User: What is the starting design, and how does it sit on its target, the protein-L-isoaspartate O-methyltransferase from Thermotogae?

Target: MRNEMIDLIRYLKKLGYLKDPRIEAAMMELDRADFVSSEVRDRAYEDIALLSFGSSGKVCSTSTQPSLLVTMIEELGMRDEDRVLDLGTGTGFCACILGKMAKKGSVITVEKDREVASVASRNFERYRMKNVRLVIGDGRYGYESDAPYDKIISTVALSGMSEVLFSQMKIGGRCVSPIYRSYMDTPVFLFERTDDTTLKVSEITGAVFMVAEESEPDPIYHNREFSLRLTDGRFQII

Starting binder: GEDIEEAKELLEEIEDMFENDDDIFEVAEPIRKFLKAVRKIRRKRGDDEADKLLDKLREILDEGDEEAIVALFSQYK

The predicted pose of the binder on its target:
Amino acid sequence: MRNEMIDLIRYLKKLGYLKDPRIEAAMMELDRADFVSSEVRDRAYEDIALLSFGSSGKVCSTSTQPSLLVTMIEELGMRDEDRVLDLGTGTGFCACILGKMAKKGSVITVEKDREVASVASRNFERYRMKNVRLVIGDGRYGYESDAPYDKIISTVALSGMSEVLFSQMKIGGRCVSPIYRSYMDTPVFLFERTDDTTLKVSEITGAVFMVAEESEPDPIYHNREFSLRLTDGRFQII
Amino acid sequence: GEDIEEAKELLEEIEDMFENDDDIFEVAEPIRKFLKAVRKIRRKRGDDEADKLLDKLREILDEGDEEAIVALFSQYK
Repeated sequence: MRNEMIDLIRYLKKLGYLKDPRIEAAMMELDRADFVSSEVRDRAYEDIALLSFGSSGKVCSTSTQPSLLVTMIEELGMRDEDRVLDLGTGTGFCACILGKMAKKGSVITVEKDREVASVASRNFERYRMKNVRLVIGDGRYGYESDAPYDKIISTVALSGMSEVLFSQMKIGGRCVSPIYRSYMDTPVFLFERTDDTTLKVSEITGAVFMVAEESEPDPIYHNREFSLRLTDGRFQII
Repeated sequence: GEDIEEAKELLEEIEDMFENDDDIFEVAEPIRKFLKAVRKIRRKRGDDEADKLLDKLREILDEGDEEAIVALFSQYK
């Protein structure tokens, strides 16, 4: 293990972001430098988001800021047996952490960009991730074939909780996702499915994430803590 | 208030850095501070005031800048 990766983990612990020793253990088995492009690899151990550039020269994915990623994974409340849906695979760092934590479970990770997905696949092979499966697709629709999920995490901003994703959550399940609220304002929310029709929703932190294409803001998410009820295909604040 | 003036000062700094052709890696930290300040303004003064400030940032950034900023940082409180 590189000393710089150990130092990053110590930093995250010192500042109170990294609390769960199972997250720490998973991260101790990974090297963030393997998940970033060569152009930014010298910054792999800084607490920042990092770019990956595609063959076109444009940014094709990001490696989420470590403190933010850990904050999101902490909020999931992972268990060994969890079936997990990861939306926006990127280069696979998040999915690898989740896969190492879900020792008796599995991770479905969804990526729309085939070039990005190819990078993630190589990383899953490198780390021998036997319980992580990559699917090419639009993360806004989850992945119905393996639903329902104990945990859903998205590192791409969504426009809100949809009936489709809600139907894929187990009762008692959690979803952590940035939500597009306004320009450069995509705070991370925690959604907890409490019964057949009800979500408890809370804002966790401010953030800026890549926005899913054609997202439209929903003013419901100007509230920080609220409950939603699904009635006739629509969510309403209760 | 002092929070709105802080956000405006950061916005001027950002604009000046772009006029001097500073690269996006150098402008990322002022932008992060600006977004943090705007989040506080949203809490204290409401959505309209915060969105006015964000609209001014939108006038400065192009699509490539927006993608790069999203890639350079994710979290602010």

Advisor: It is a helical minibinder of 77 residues. All structures and binding effects here are model predictions, not experimental findings.

The binder's second and third helices meet the target's loop from Arg181 to Asp185 and its surroundings. Binder Arg39 and Arg42 form salt bridges with target Glu203 and Asp185, while binder Asp51 and Arg58 touch target Ser182 and Tyr183. The fourth helix and tail lie against target Leu51, Leu68 and the stretch from Gly206 to Met210. This design is the first reference, the running best against which each round of binder mutations is compared.

User: What happens with valine in place of Ala71 and methionine in place of Leu72?

Advisor: The prediction is about level, so the reference stays. In the fourth helix, Val71 keeps the contact with target Leu51 and adds a backbone hydrogen bond to target Ala49. Met72 loses its hold on Leu51, which may cancel any gain.

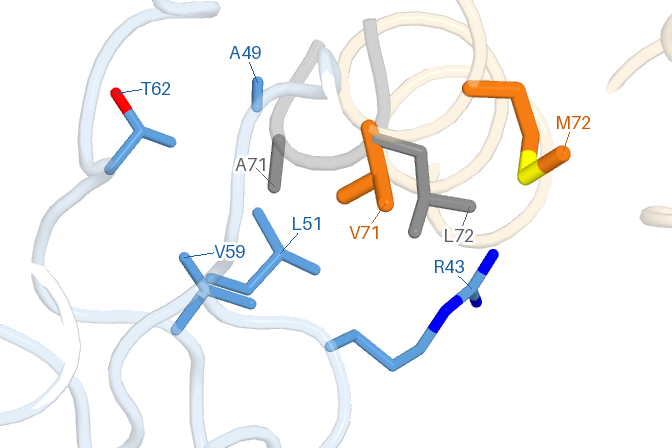
Valine in place of Ala71 and methionine in place of Leu72 near target Ala49 and Leu51, with old side chains gray, new ones orange and target residues blue. Here and below, any dashes link polar atoms that lie close in one sampled model; the text goes by what most predictions agree on, which may be fewer bonds.

User: And proline in place of Arg58, with tyrosine in place of Phe73?

Advisor: This comes out behind in the prediction, with no reliable placement. Arg58 rests on target Tyr183 in the reference, while Phe73 only grazes the target. Proline may disrupt the third helix, though either mutation could be responsible.

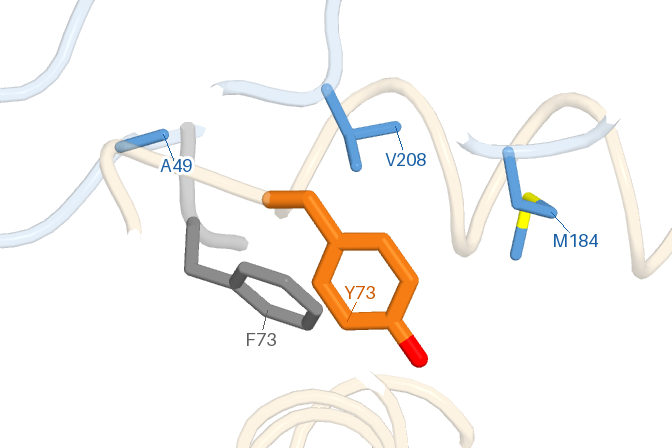
Tyrosine in place of Phe73, with target Ala49, Met184 and Val208.

User: What about histidine in place of Asp47 and tyrosine in place of Ala71?

Advisor: The design is more likely to bind, by the model, and becomes the reference. His47, in the third helix, stays against target His222, hydrogen-bonds to its backbone and also reaches target Arg181. Tyr71 covers target Leu50 as well as Leu51. Both rings plausibly bury more surface, but their contributions cannot be separated.

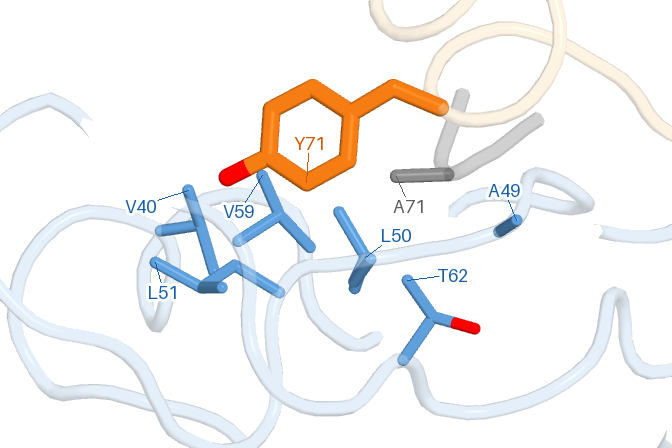
Tyrosine in place of Ala71, with target Leu50 and Leu51.

User: Next, tyrosine in place of Phe25 and phenylalanine in place of Gln75?

Advisor: The prediction hardly moves, and neither is kept. Tyr25, in the second helix, gains contacts around target Ile48 and Leu50. In the tail, Phe75 reaches target Tyr17 but gives up glutamine's hydrogen bonds to target Ser67 and Thr205. Added packing may just offset lost polar contacts.

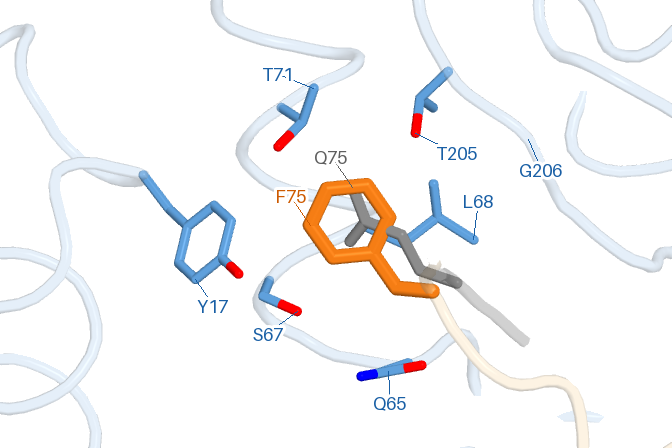
Phenylalanine in place of Gln75, with target Tyr17, Ser67, Leu68 and Thr205.

User: Serine in place of Arg43, and tyrosine in place of Leu72?

Advisor: It is roughly a tie in the prediction, leaving the reference unchanged. Ser43 removes a positive charge beside target Arg224, but also the packing there. Tyr72 settles on target Leu50 and Leu51, while binder Glu66 and Tyr76 lose contacts with target Met184.

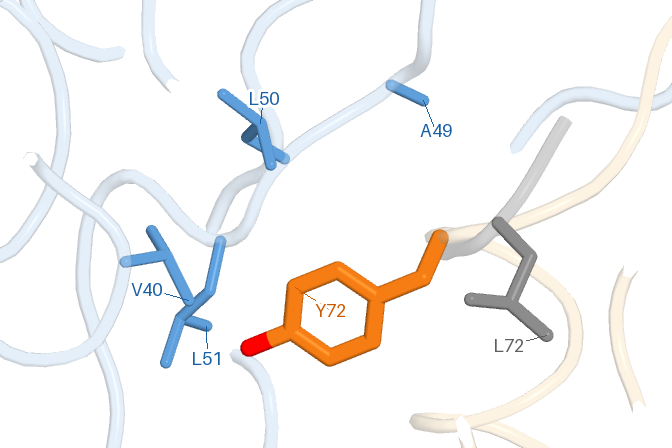
Tyrosine in place of Leu72, with target Leu50 and Leu51.

User: How about glutamine in place of Asp51 and isoleucine in place of Arg58?

Advisor: The pair comes out far behind in the prediction, and the model cannot place it confidently. Both mutations alter the third helix's hold on one target loop, through the hydrogen bond to Ser182 and the packing on Tyr183. Disturbing both may be too much.

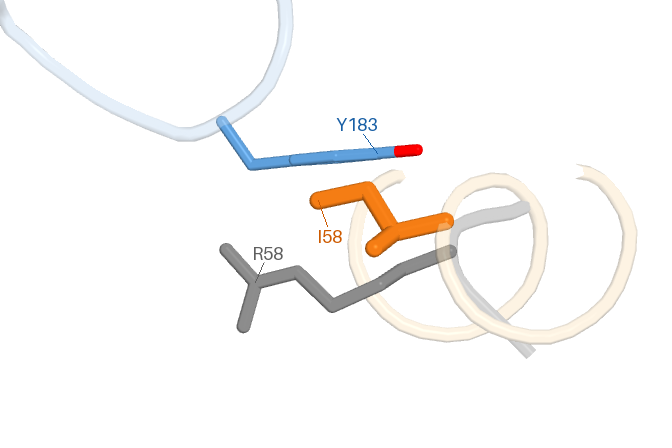
Isoleucine in place of Arg58 near target Tyr183, with the variant laid onto the earlier design's pose.

User: And asparagine in place of Asp51, with glutamate in place of Tyr76?

Advisor: This is about as likely to bind, by the model, so the reference holds. Asn51 preserves the bond to target Ser182, suggesting that it needs no charge. Glu76 trades the ring's packing on target Gly206 to Val208 for a backbone bond to target Thr205. The pose shifts, and binder Phe73 meets Val208, perhaps compensating.

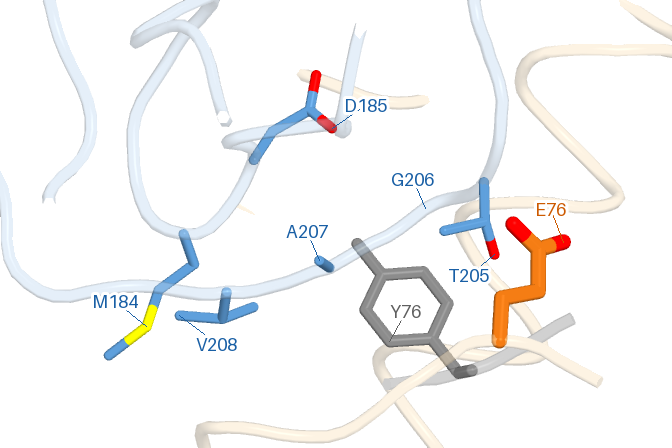
Glutamate in place of Tyr76, with target Thr205 to Val208.

User: What of proline in place of Glu66 and lysine in place of Tyr76?

Advisor: The design is less likely to bind, by the model, and has no dependable pose. In the reference, the loop residue Glu66 touches target Tyr183 and Met184, and Tyr76 covers target Ala207 and Val208. Either loss could matter.

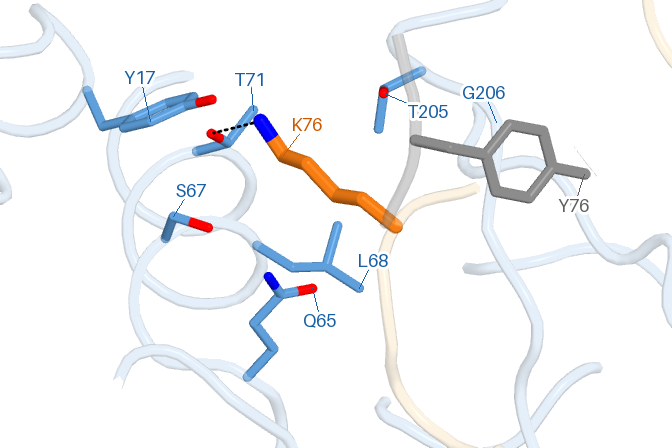
Lysine in place of Tyr76, with target Gln65, Leu68, Thr205 and Gly206.

User: Alanine in place of Arg42, and tyrosine in place of Arg58?

Advisor: In the prediction this falls far behind, again without a trustworthy pose. Alanine cannot make Arg42's salt bridge to target Asp185, and tyrosine replaces the flexible chain lying on target Tyr183. Their separate costs are unknown.

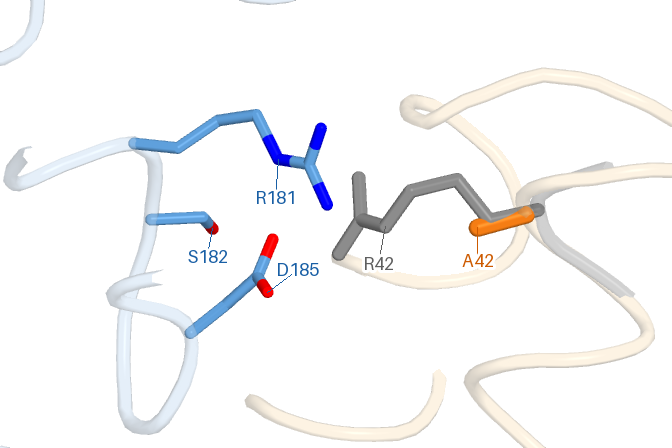
Alanine in place of Arg42 near target Arg181, Ser182 and Asp185, with the variant laid onto the earlier design's pose.

User: What about glycine in place of Ser74 and methionine in place of Gln75?

Advisor: These come out far ahead in the prediction, and both enter the reference. Gly74 keeps the backbone bond to target Val208 and drops the one to target Gln65. Met75 exchanges glutamine's side-chain hydrogen bonds for packing on target Tyr17, Ser67, Leu68 and Thr205. Phenylalanine reaches the same residues without a gain, so methionine's flexibility, glycine's backbone freedom or both may be what helps.

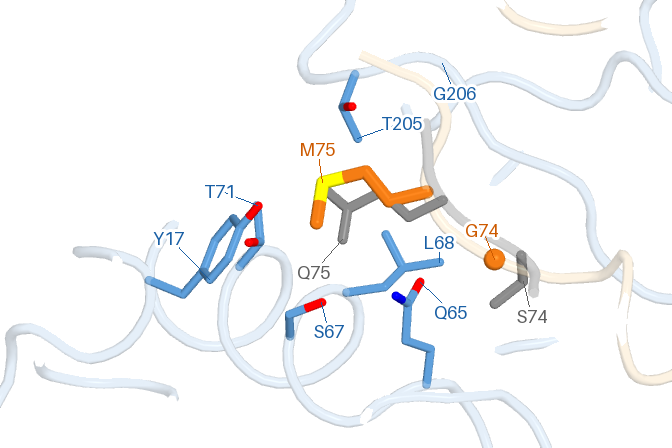
Methionine in place of Gln75 and glycine in place of Ser74, with target Tyr17, Gln65, Leu68 and Thr205.

User: Then alanine in place of Val70 and lysine in place of Tyr76?

Advisor: The model makes this much less likely to bind. Val70 touches target Ala49, Leu50, Val59 and Thr62, whereas the smaller alanine reaches only Val59. Lys76 leaves target Ala207 and Val208 for Tyr17 and Leu68, and binder Arg39 loses its salt bridge. Thinner nonpolar packing is a plausible cause.

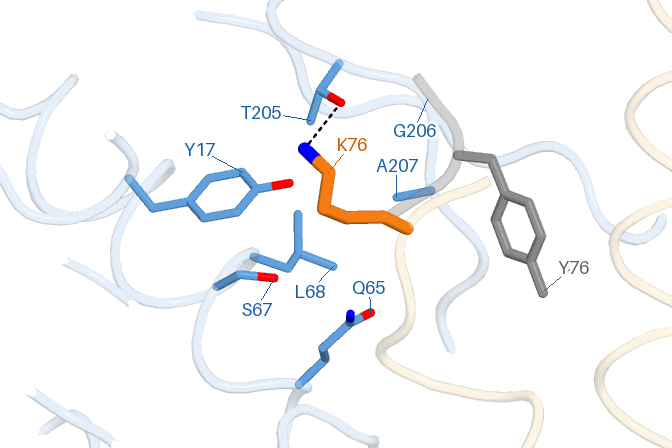
Lysine in place of Tyr76, with target Tyr17, Leu68 and Ala207.

User: Tryptophan in place of Phe73, and arginine in place of Met75?

Advisor: That lands far behind in the prediction. Phe73 now sits against target Thr62, Val208, Phe209 and Met210, and the bulkier tryptophan misses Phe209. Arg75 hydrogen-bonds to target Tyr17 but loses the packing on target Ser67 and Thr205. A charge beside target Leu68 may also be costly.

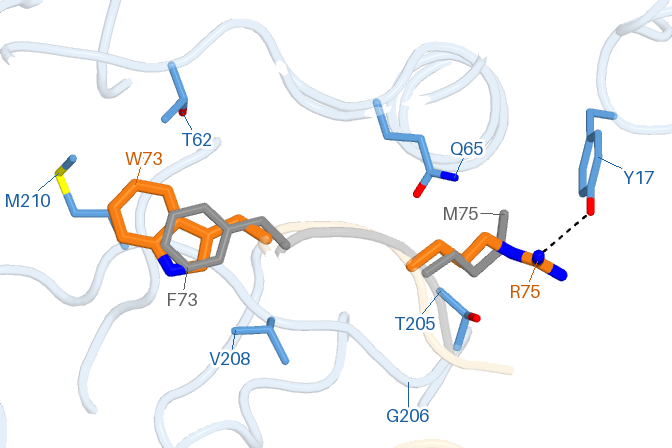
Arginine in place of Met75 and tryptophan in place of Phe73, with target Tyr17, Thr62, Val208 and Met210.

User: And glutamate in place of Arg39, with alanine in place of Glu67?

Advisor: By the model, binding is far less likely. Glu39 gains salt bridges to target Arg181 and Arg224, but now faces the like charges of target Asp185 and Glu203, arginine's former partner. Ala67 loses contact with target Leu51 and Val59. Repulsion, lost packing or both may outweigh the new bridges.

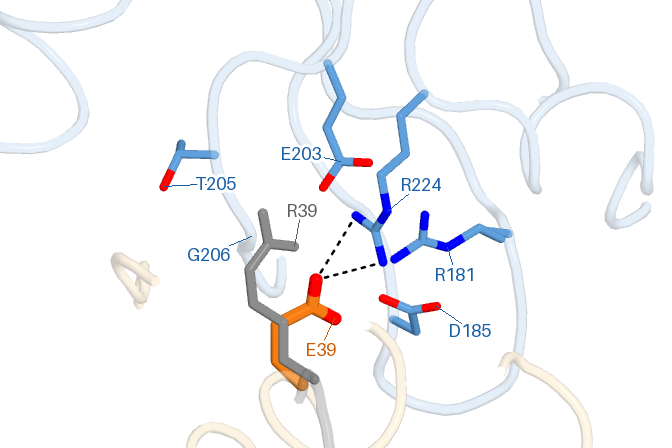
Glutamate in place of Arg39, with target Arg181, Asp185, Glu203 and Arg224.

User: What about proline in place of Glu66 and valine in place of Leu72?

Advisor: The pair comes out ahead in the prediction and is carried forward. Pro66 gives up contacts with target Lys58 and Val59. Val72 rests on target Met184, which leucine only brushes, and binder Leu35, Leu61 and Ile69 join it. Proline may stiffen the loop and help this cluster form. Its earlier setback involves Lys76 and a different reference, so context seems to matter.

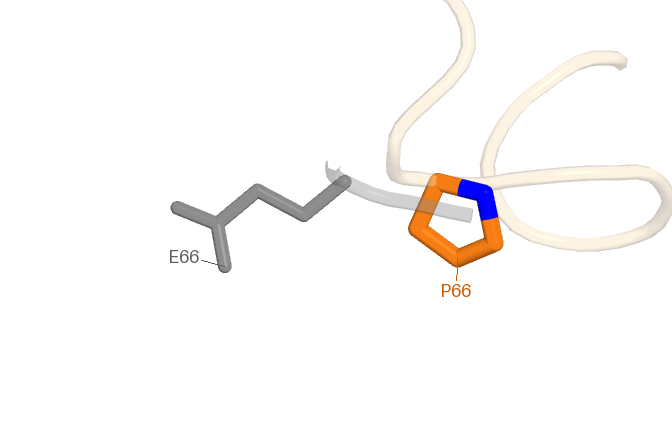
Proline in place of Glu66, with the old binder laid onto the new pose and no target residue close enough to draw.

User: Alanine in place of Val70, and leucine in place of Phe73?

Advisor: The prediction puts this far behind. Ala70 scarcely reaches target Leu51 and Val59. Leu73 meets only target Met184, abandoning the ring's patch from Leu51 and Thr62 across to Met210. Both side chains are probably too small to fill their sites.

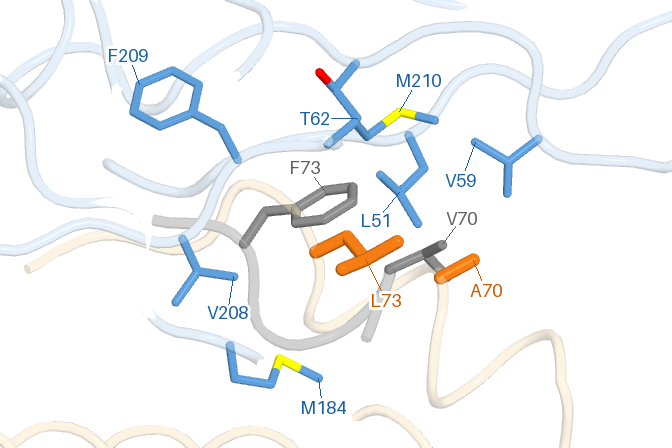
Leucine in place of Phe73 and alanine in place of Val70, with target Leu51, Val59, Met184 and Phe209.

User: How about isoleucine in place of Met75 and lysine in place of Tyr76?

Advisor: This is much less likely to bind, by the model. The shorter, branched Ile75 keeps target Leu68 but loses Tyr17, Ser67 and Thr205. Lys76 retains the backbone bond to target Gly206 without covering Ala207 and Val208. Backbone bonds alone appear insufficient, and the salt bridges of binder Arg39 and Arg58 also vanish.

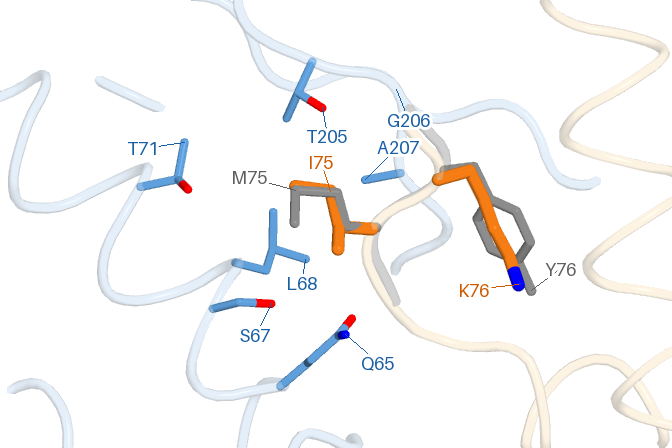
Isoleucine in place of Met75 and lysine in place of Tyr76, with target Ser67, Leu68, Thr205 and Ala207.

User: And lysine in place of Arg39, with glutamine in place of Arg58?

Advisor: It comes out far behind in the prediction. Lys39 keeps the charge yet loses the bridge to target Glu203. Gln58 hardly meets target Tyr183 and lacks the bridge Arg58 now makes to target Glu214. Arginine's reach and broad charged tip may matter at either position.

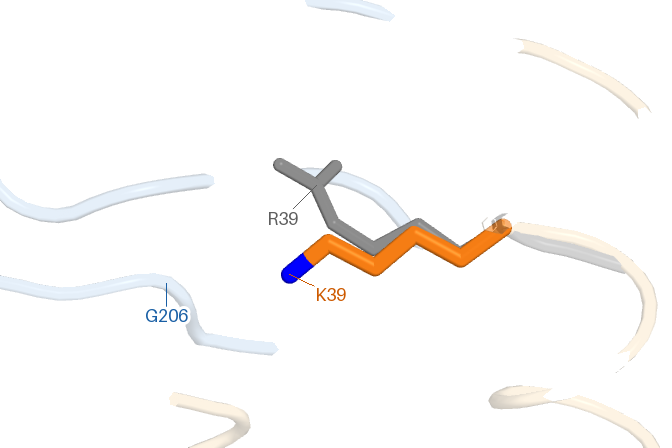
Lysine in place of Arg39 near target Gly206, with the old binder laid onto the new pose.

User: Which design is best overall?

Advisor: The one carrying His47, Pro66, Tyr71, Val72, Gly74 and Met75. It comes out far ahead of the start in the prediction, with a confidently modelled interface.

Final binder: GEDIEEAKELLEEIEDMFENDDDIFEVAEPIRKFLKAVRKIRRKRGHDEADKLLDKLREILDEGDPEAIVYVFGMYK

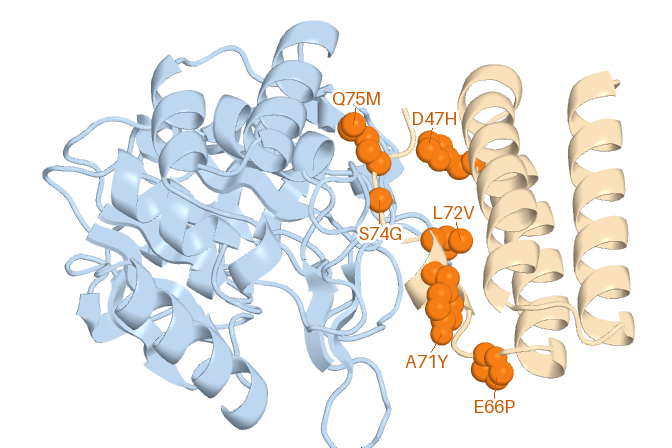
The whole final complex, with the target pale blue, the binder pale orange and side chains that differ from the start as orange spheres.

User: So what does this target want from a binder?

Advisor: Every round pairs two mutations, so single-position preferences are inferences. The predictions favor a closely packed fourth helix and tail: valine at 70 and tyrosine at 71 on target Leu51, phenylalanine at 73 against target Val208 to Met210, and glycine at 74 before a flexible methionine reaching target Tyr17 and Leu68. Tyrosine at 76 covers target Ala207 and Val208, though glutamate is tolerated in an earlier reference. Aliphatic residues, including Val72, surround target Met184.

On the polar side, they favor arginines at binder positions 39, 42 and 58, facing target Glu203, Asp185 and Glu214. Histidine at 47 suits target His222, and a short hydrogen-bonding side chain at 51 suits target Ser182.

They argue against replacing those arginines, shrinking Val70, resizing Phe73, putting arginine or isoleucine at 75, or putting lysine at 76.